Client: Which surface does this minibinder cover on its target, a Lachnospiraceae protein containing the C-terminal domain of sporulation initiation factor Spo0A?

Target: MTLEEVLMEVHYLKSYKGYPCLVSCVKRVVEDETRLCEIRKRVYLPVAEEQGIKLQNLEKNLRTVRDVFQMRGGIKMLEKHLGGKHEFFIYPRELIEALADCITNE

Starting binder: NHHQQRRRRLRRYLAQAARSTARMRRRLLRSLVRRVRRSGGEESSPAGIAAGLKEVSELVAAYAKEDLEWIAEDFQ

In silico complex, binder last:
Amino acid sequence: MTLEEVLMEVHYLKSYKGYPCLVSCVKRVVEDETRLCEIRKRVYLPVAEEQGIKLQNLEKNLRTVRDVFQMRGGIKMLEKHLGGKHEFFIYPRELIEALADCITNE
Amino acid sequence: NHHQQRRRRLRRYLAQAARSTARMRRRLLRSLVRRVRRSGGEESSPAGIAAGLKEVSELVAAYAKEDLEWIAEDFQ
Repeated sequence: MTLEEVLMEVHYLKSYKGYPCLVSCVKRVVEDETRLCEIRKRVYLPVAEEQGIKLQNLEKNLRTVRDVFQMRGGIKMLEKHLGGKHEFFIYPRELIEALADCITNE
Repeated sequence: NHHQQRRRRLRRYLAQAARSTARMRRRLLRSLVRRVRRSGGEESSPAGIAAGLKEVSELVAAYAKEDLEWIAEDFQ
């Protein structure tokens, strides 16, 4: 299952401001999962630079993505990849980690 | 009341963070075992394994620190 297919299931559109932010973050985690251990330094900052936006704007976009996924059944869809009981996403990192796991271990 | 609700939310966050940290530790250890099994050289030596375990420990600590920083920001 591709990342695009997963995003389509929660109706997360390519026109959404957070779409390129999320895709770039997930790609970097797929390349090296240890980036999750220092996600601001090793993922968010490089992605913000790539996208031409400030780090705080990237983090705001990712919080919005998290909220959209939460509202549209993202926990149930990704439950196999969340490593235990999850009622809601606390951080965008949890969503990014689950998406990277999903497309890697399909 | 608000104080009681905030304490309950914090406990849930910390429990979820602890499970997330444990999952990351297992993932990194599994990756180390894989590398050791594939390697026929320095990485599979006792010194190489010890260095790998130290690296895993440091990454897990960094991962848990990120959780605490995010939780602190949410509770501001």

Consultant: Its two helices cover a nonpolar patch at target Leu36 and Cys37 and a loop bearing Phe88, Ile90 and Tyr91, with the target's charged Arg40, Arg93 and Glu97 alongside. All structures and binding effects here are computed, not measured.

Client: Should E66D be avoided?

Consultant: Not necessarily; it is predicted to be neutral. Binder Glu66 rests against target Glu38, while the shorter aspartate forms a salt bridge with target Arg93. The starting binder remains our working design, the one each change is made on.

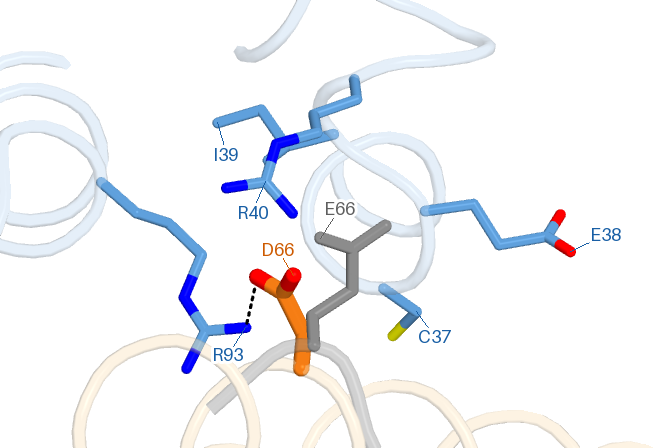
E66D near target Glu38 and Arg93, with the old side chain gray, the new one orange and target residues blue. The close-ups each come from a single predicted structure, whose polar contacts are dashed; the discussion ignores those that don't recur across predictions.

Client: Will the target be bound less tightly after E73K?

Consultant: No, about as tightly in the model. Binder Glu73, on the second helix, pairs with target Arg40. Lysine puts a like charge beside that arginine but bridges to target Glu59, which may compensate. Glu73 stays.

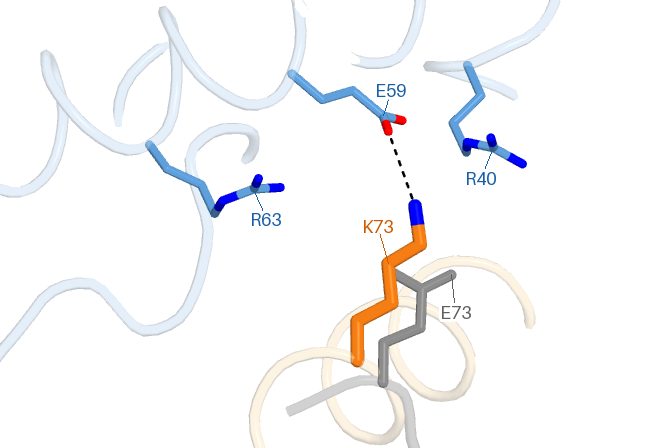
E73K with target Arg40, Glu59 and Arg63.

Client: Is W70F tolerated without loss of affinity?

Consultant: Yes, and predicted affinity even improves greatly. Binder Trp70 lies against target Tyr91 and Pro92, whereas phenylalanine nestles among target Ile39, Arg40, Tyr91 and Arg93. The smaller ring seems to fit better between them, and binder Glu66 and Asp67 gain hydrogen bonds nearby. This mutant becomes the working design.

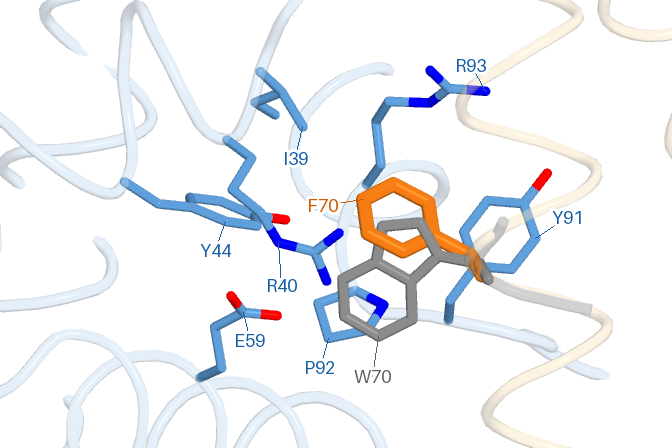
W70F among target Ile39, Arg40, Tyr91, Pro92 and Arg93.

Client: Rate A62P as positive, negative or null for affinity.

Consultant: Strongly negative, by prediction. Binder Ala62 grazes target Cys37 and Glu38, and with proline no reliable complex emerges. Proline lacks a backbone amide hydrogen and may distort the second helix, or may simply lack room.

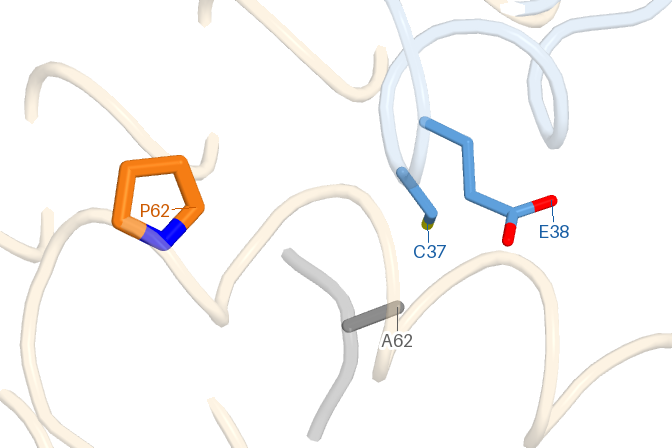
A62P laid onto the earlier design's pose, beside target Cys37 and Glu38.

Client: Should E73D be avoided?

Consultant: Yes, predicted binding drops. The shorter aspartate keeps the salt bridge to target Arg40, so the contacts do not readily explain the loss.

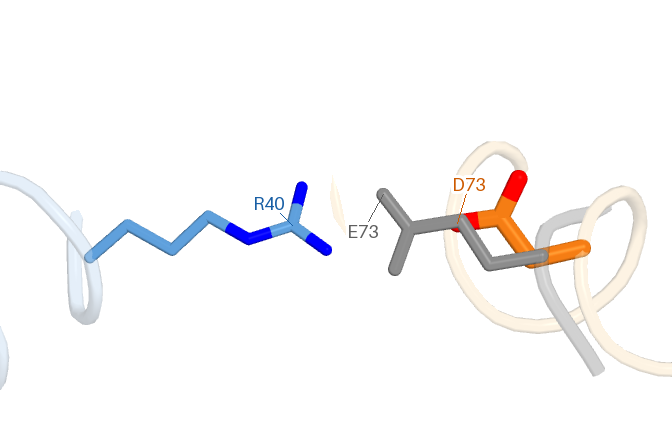
E73D beside target Arg40.

Client: Will the target be bound less tightly after E73R?

Consultant: Yes, less tightly in the model. The bridge to target Arg40 goes, and the new arginine sits near target Arg63. Unlike lysine in the earlier Trp70 background, it finds no acidic partner, which may explain the cost.

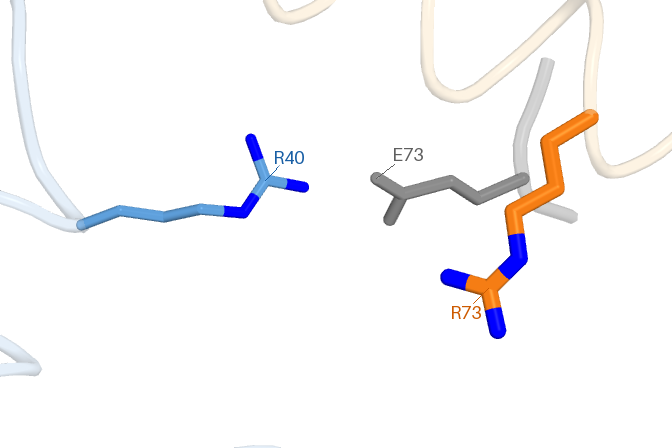
E73R beside target Arg40.

Client: Is M24A tolerated without loss of affinity?

Consultant: No, predicted affinity falls sharply. Binder Met24, on the first helix, covers target Leu36 and Cys37. The alanine mutant cannot be placed with confidence; perhaps a lone methyl is too little to support this patch or the binder's own fold.

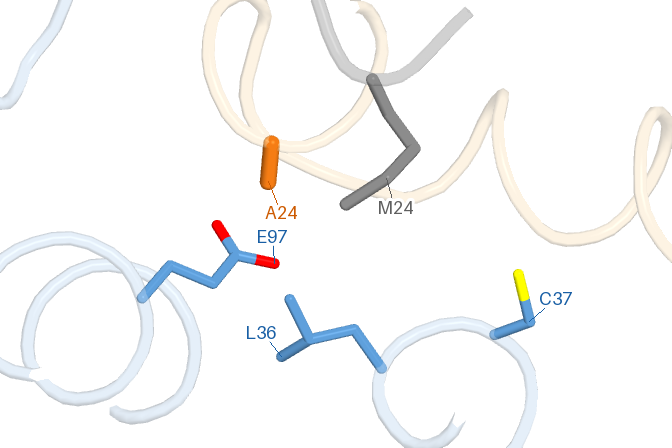
M24A with target Leu36, Cys37 and Glu97.

Client: Is L28A positive, negative or null for affinity?

Consultant: Null, the model suggests. Binder Leu28 only brushes target Glu33, Thr34 and Cys37, so there is probably little to lose. Alanine still skims Thr34, but the change is not kept.

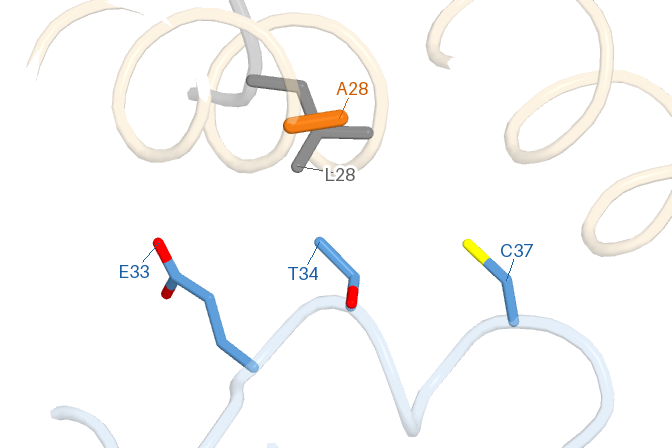
L28A with target Glu33, Thr34 and Cys37.

Client: Should I71E be avoided?

Consultant: Yes, binding is expected to drop. Binder Ile71 lightly touches target Ile90 and Tyr91. Glutamate gains a salt bridge to target Arg63, but binder Tyr63 and Glu66 lose hydrogen bonds to the target backbone, suggesting that the new pairing comes with a poorer fit.

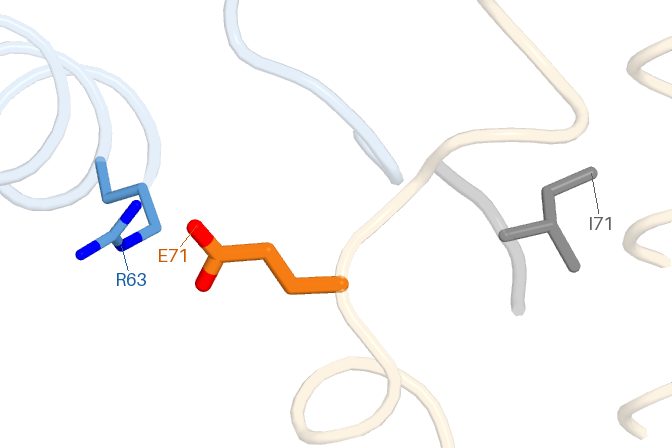
I71E near target Arg63, with the old binder laid onto the new pose.

Client: Will the target be held less tightly after A62T?

Consultant: Yes, far less tightly by prediction, with no dependable bound arrangement. Since threonine and proline both fare badly, binder position 62, close to target Cys37 and Glu38, probably needs a small residue that favors a helix.

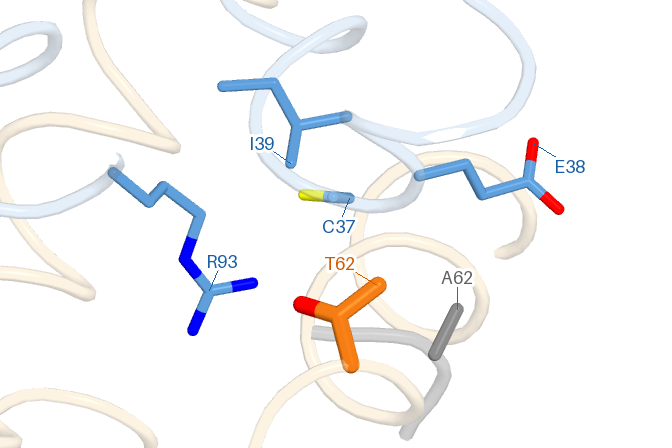
A62T laid onto the earlier design's pose, with target Cys37, Glu38, Ile39 and Arg93.

Client: Is D67Q tolerated without loss of affinity?

Consultant: Yes, and computed affinity even rises a great deal. Binder Asp67 has a salt bridge with target Arg93 and a hydrogen bond to Tyr91. Glutamine instead hydrogen-bonds to that arginine and lies against the tyrosine. Its extra reach and packing may outweigh the lost charge. The working design now carries W70F+D67Q.

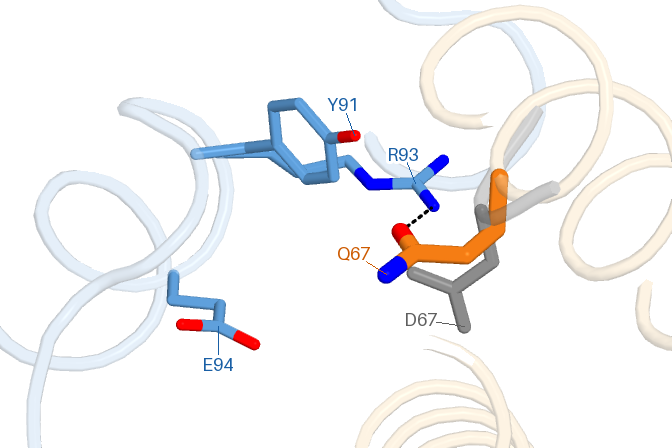
D67Q with target Tyr91, Arg93 and Glu94.

Client: Rate Q16W as positive, negative or null.

Consultant: Most likely null for predicted affinity. Binder Gln16, on the first helix, hydrogen-bonds to target His86, Glu94 and the Phe88 backbone. Of those bonds tryptophan keeps only the one to Glu94, but it adds packing against target Tyr91 and Glu94, apparently an even trade. Gln16 stays.

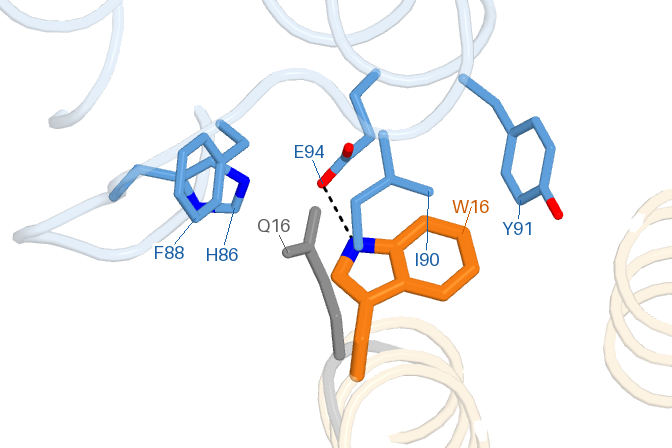
Q16W among target His86, Phe88, Ile90, Tyr91 and Glu94.

Client: Should D74L be avoided?

Consultant: Yes, modelled binding weakens. Asp74, near the binder's end, both rests on target Tyr91 and hydrogen-bonds to it. Leucine's side chain cannot form that bond and merely grazes target Ile90, which probably accounts for the loss.

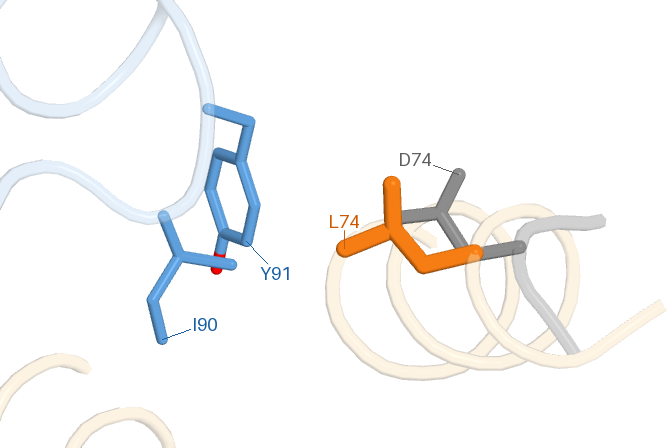
D74L with target Ile90 and Tyr91.

Client: Will the target be bound less tightly after R27K?

Consultant: No, about equally tightly in the prediction. Binder Arg27 bridges to target Glu97 and Asp101 and hydrogen-bonds to the His81 backbone. Lysine retains just the Glu97 bridge and leans on target Glu33, so a positive charge may suffice at this acidic patch. Arg27 stays.

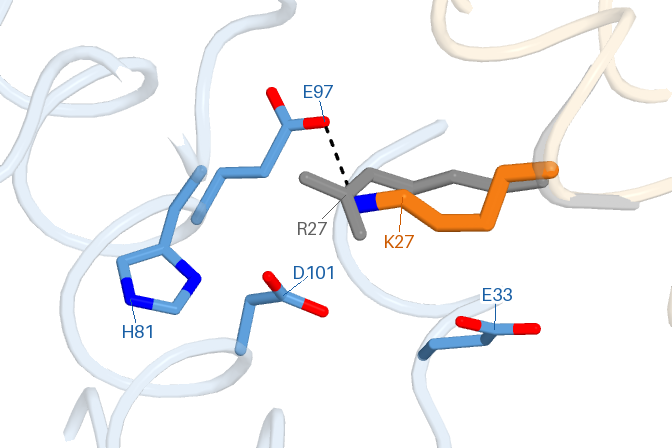
R27K with target Glu33, His81, Glu97 and Asp101.

Client: Is Y13R tolerated without loss of affinity?

Consultant: Yes, with predicted affinity essentially unchanged. Binder Tyr13 lies against target Ile90 and Tyr91. Arginine keeps the first contact and hydrogen-bonds to Tyr91, so a ring seems optional here. The working design keeps tyrosine.

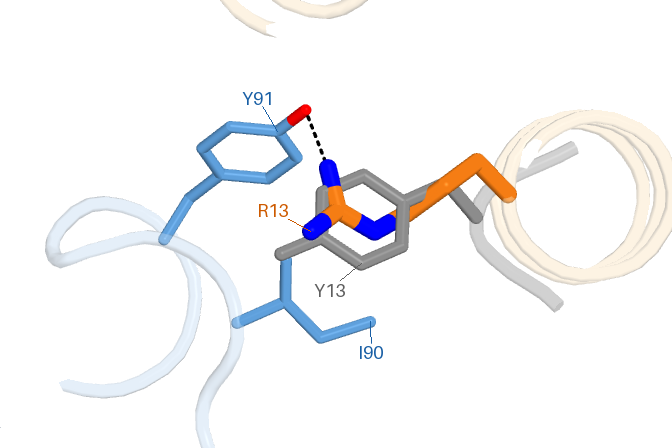
Y13R with target Ile90 and Tyr91.

Client: How does Y63I rate: positive, negative or null?

Consultant: Strongly negative for computed affinity. Binder Tyr63 spans target Leu36, Cys37 and Arg93. Isoleucine keeps the packing and backbone hydrogen bond with Cys37 but loses the other two, and binder Gln67 loses its hydrogen bond to target Arg93. A short, branched side chain probably cannot fill the ring's space.

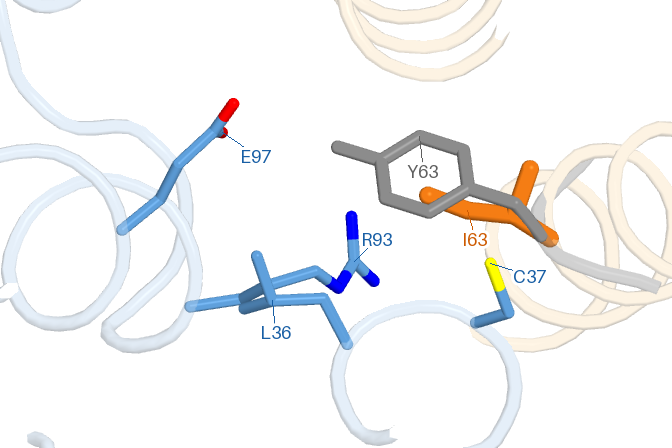
Y63I with target Leu36, Cys37, Arg93 and Glu97.

Client: Should M24V be avoided?

Consultant: Not necessarily; it is neutral in the model, and is not adopted. Valine gives up methionine's packing on target Leu36 and Cys37 and only skims Cys37 and Glu97, while binder Leu28 and Ser31 gain contacts with target Glu33. That packing thus seems dispensable, and the contacts leave unclear why alanine does so much worse.

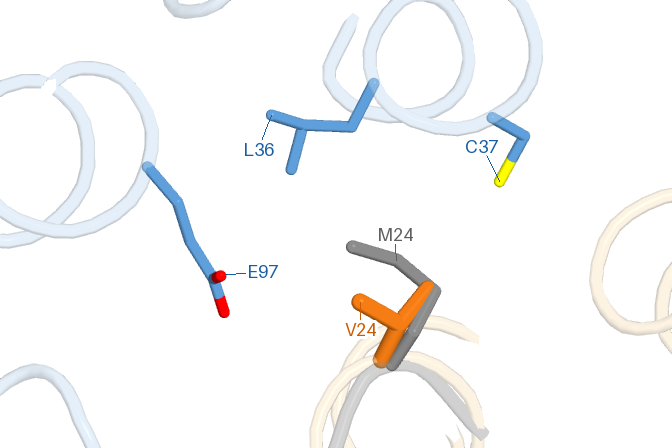
M24V with target Leu36, Cys37 and Glu97.

Client: Which design comes out best overall?

Consultant: W70F+D67Q, predicted to bind far better than the start. Its sequence is: NHHQQRRRRLRRYLAQAARSTARMRRRLLRSLVRRVRRSGGEESSPAGIAAGLKEVSELVAAYAKEQLEFIAEDFQ

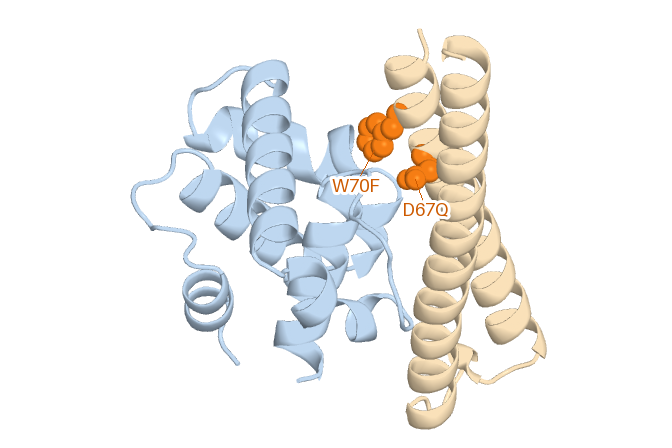
The whole final complex, with the target pale blue, the binder pale orange and the W70F+D67Q side chains as orange spheres.

Client: What does this target want from a binder?

Consultant: The predictions favor a second helix fitted closely against target Leu36 to Arg40, Tyr91 and Arg93. On the binder, that means a small alanine at 62, tyrosine's ring at 63, glutamine over aspartate at 67 and phenylalanine over tryptophan at 70, supported by Ile71, Glu73 and a hydrogen-bonding Asp74. The first helix looks more forgiving: it accepts alternatives at 13, 16 and 28, arginine or lysine at 27, and methionine or valine at 24.

The predictions weigh most heavily against alanine at binder position 24, proline or threonine at 62 and isoleucine at 63. They also disfavor glutamate at 71, aspartate or arginine at 73 and leucine at 74. On this surface, a close fit appears to count for more than an added salt bridge.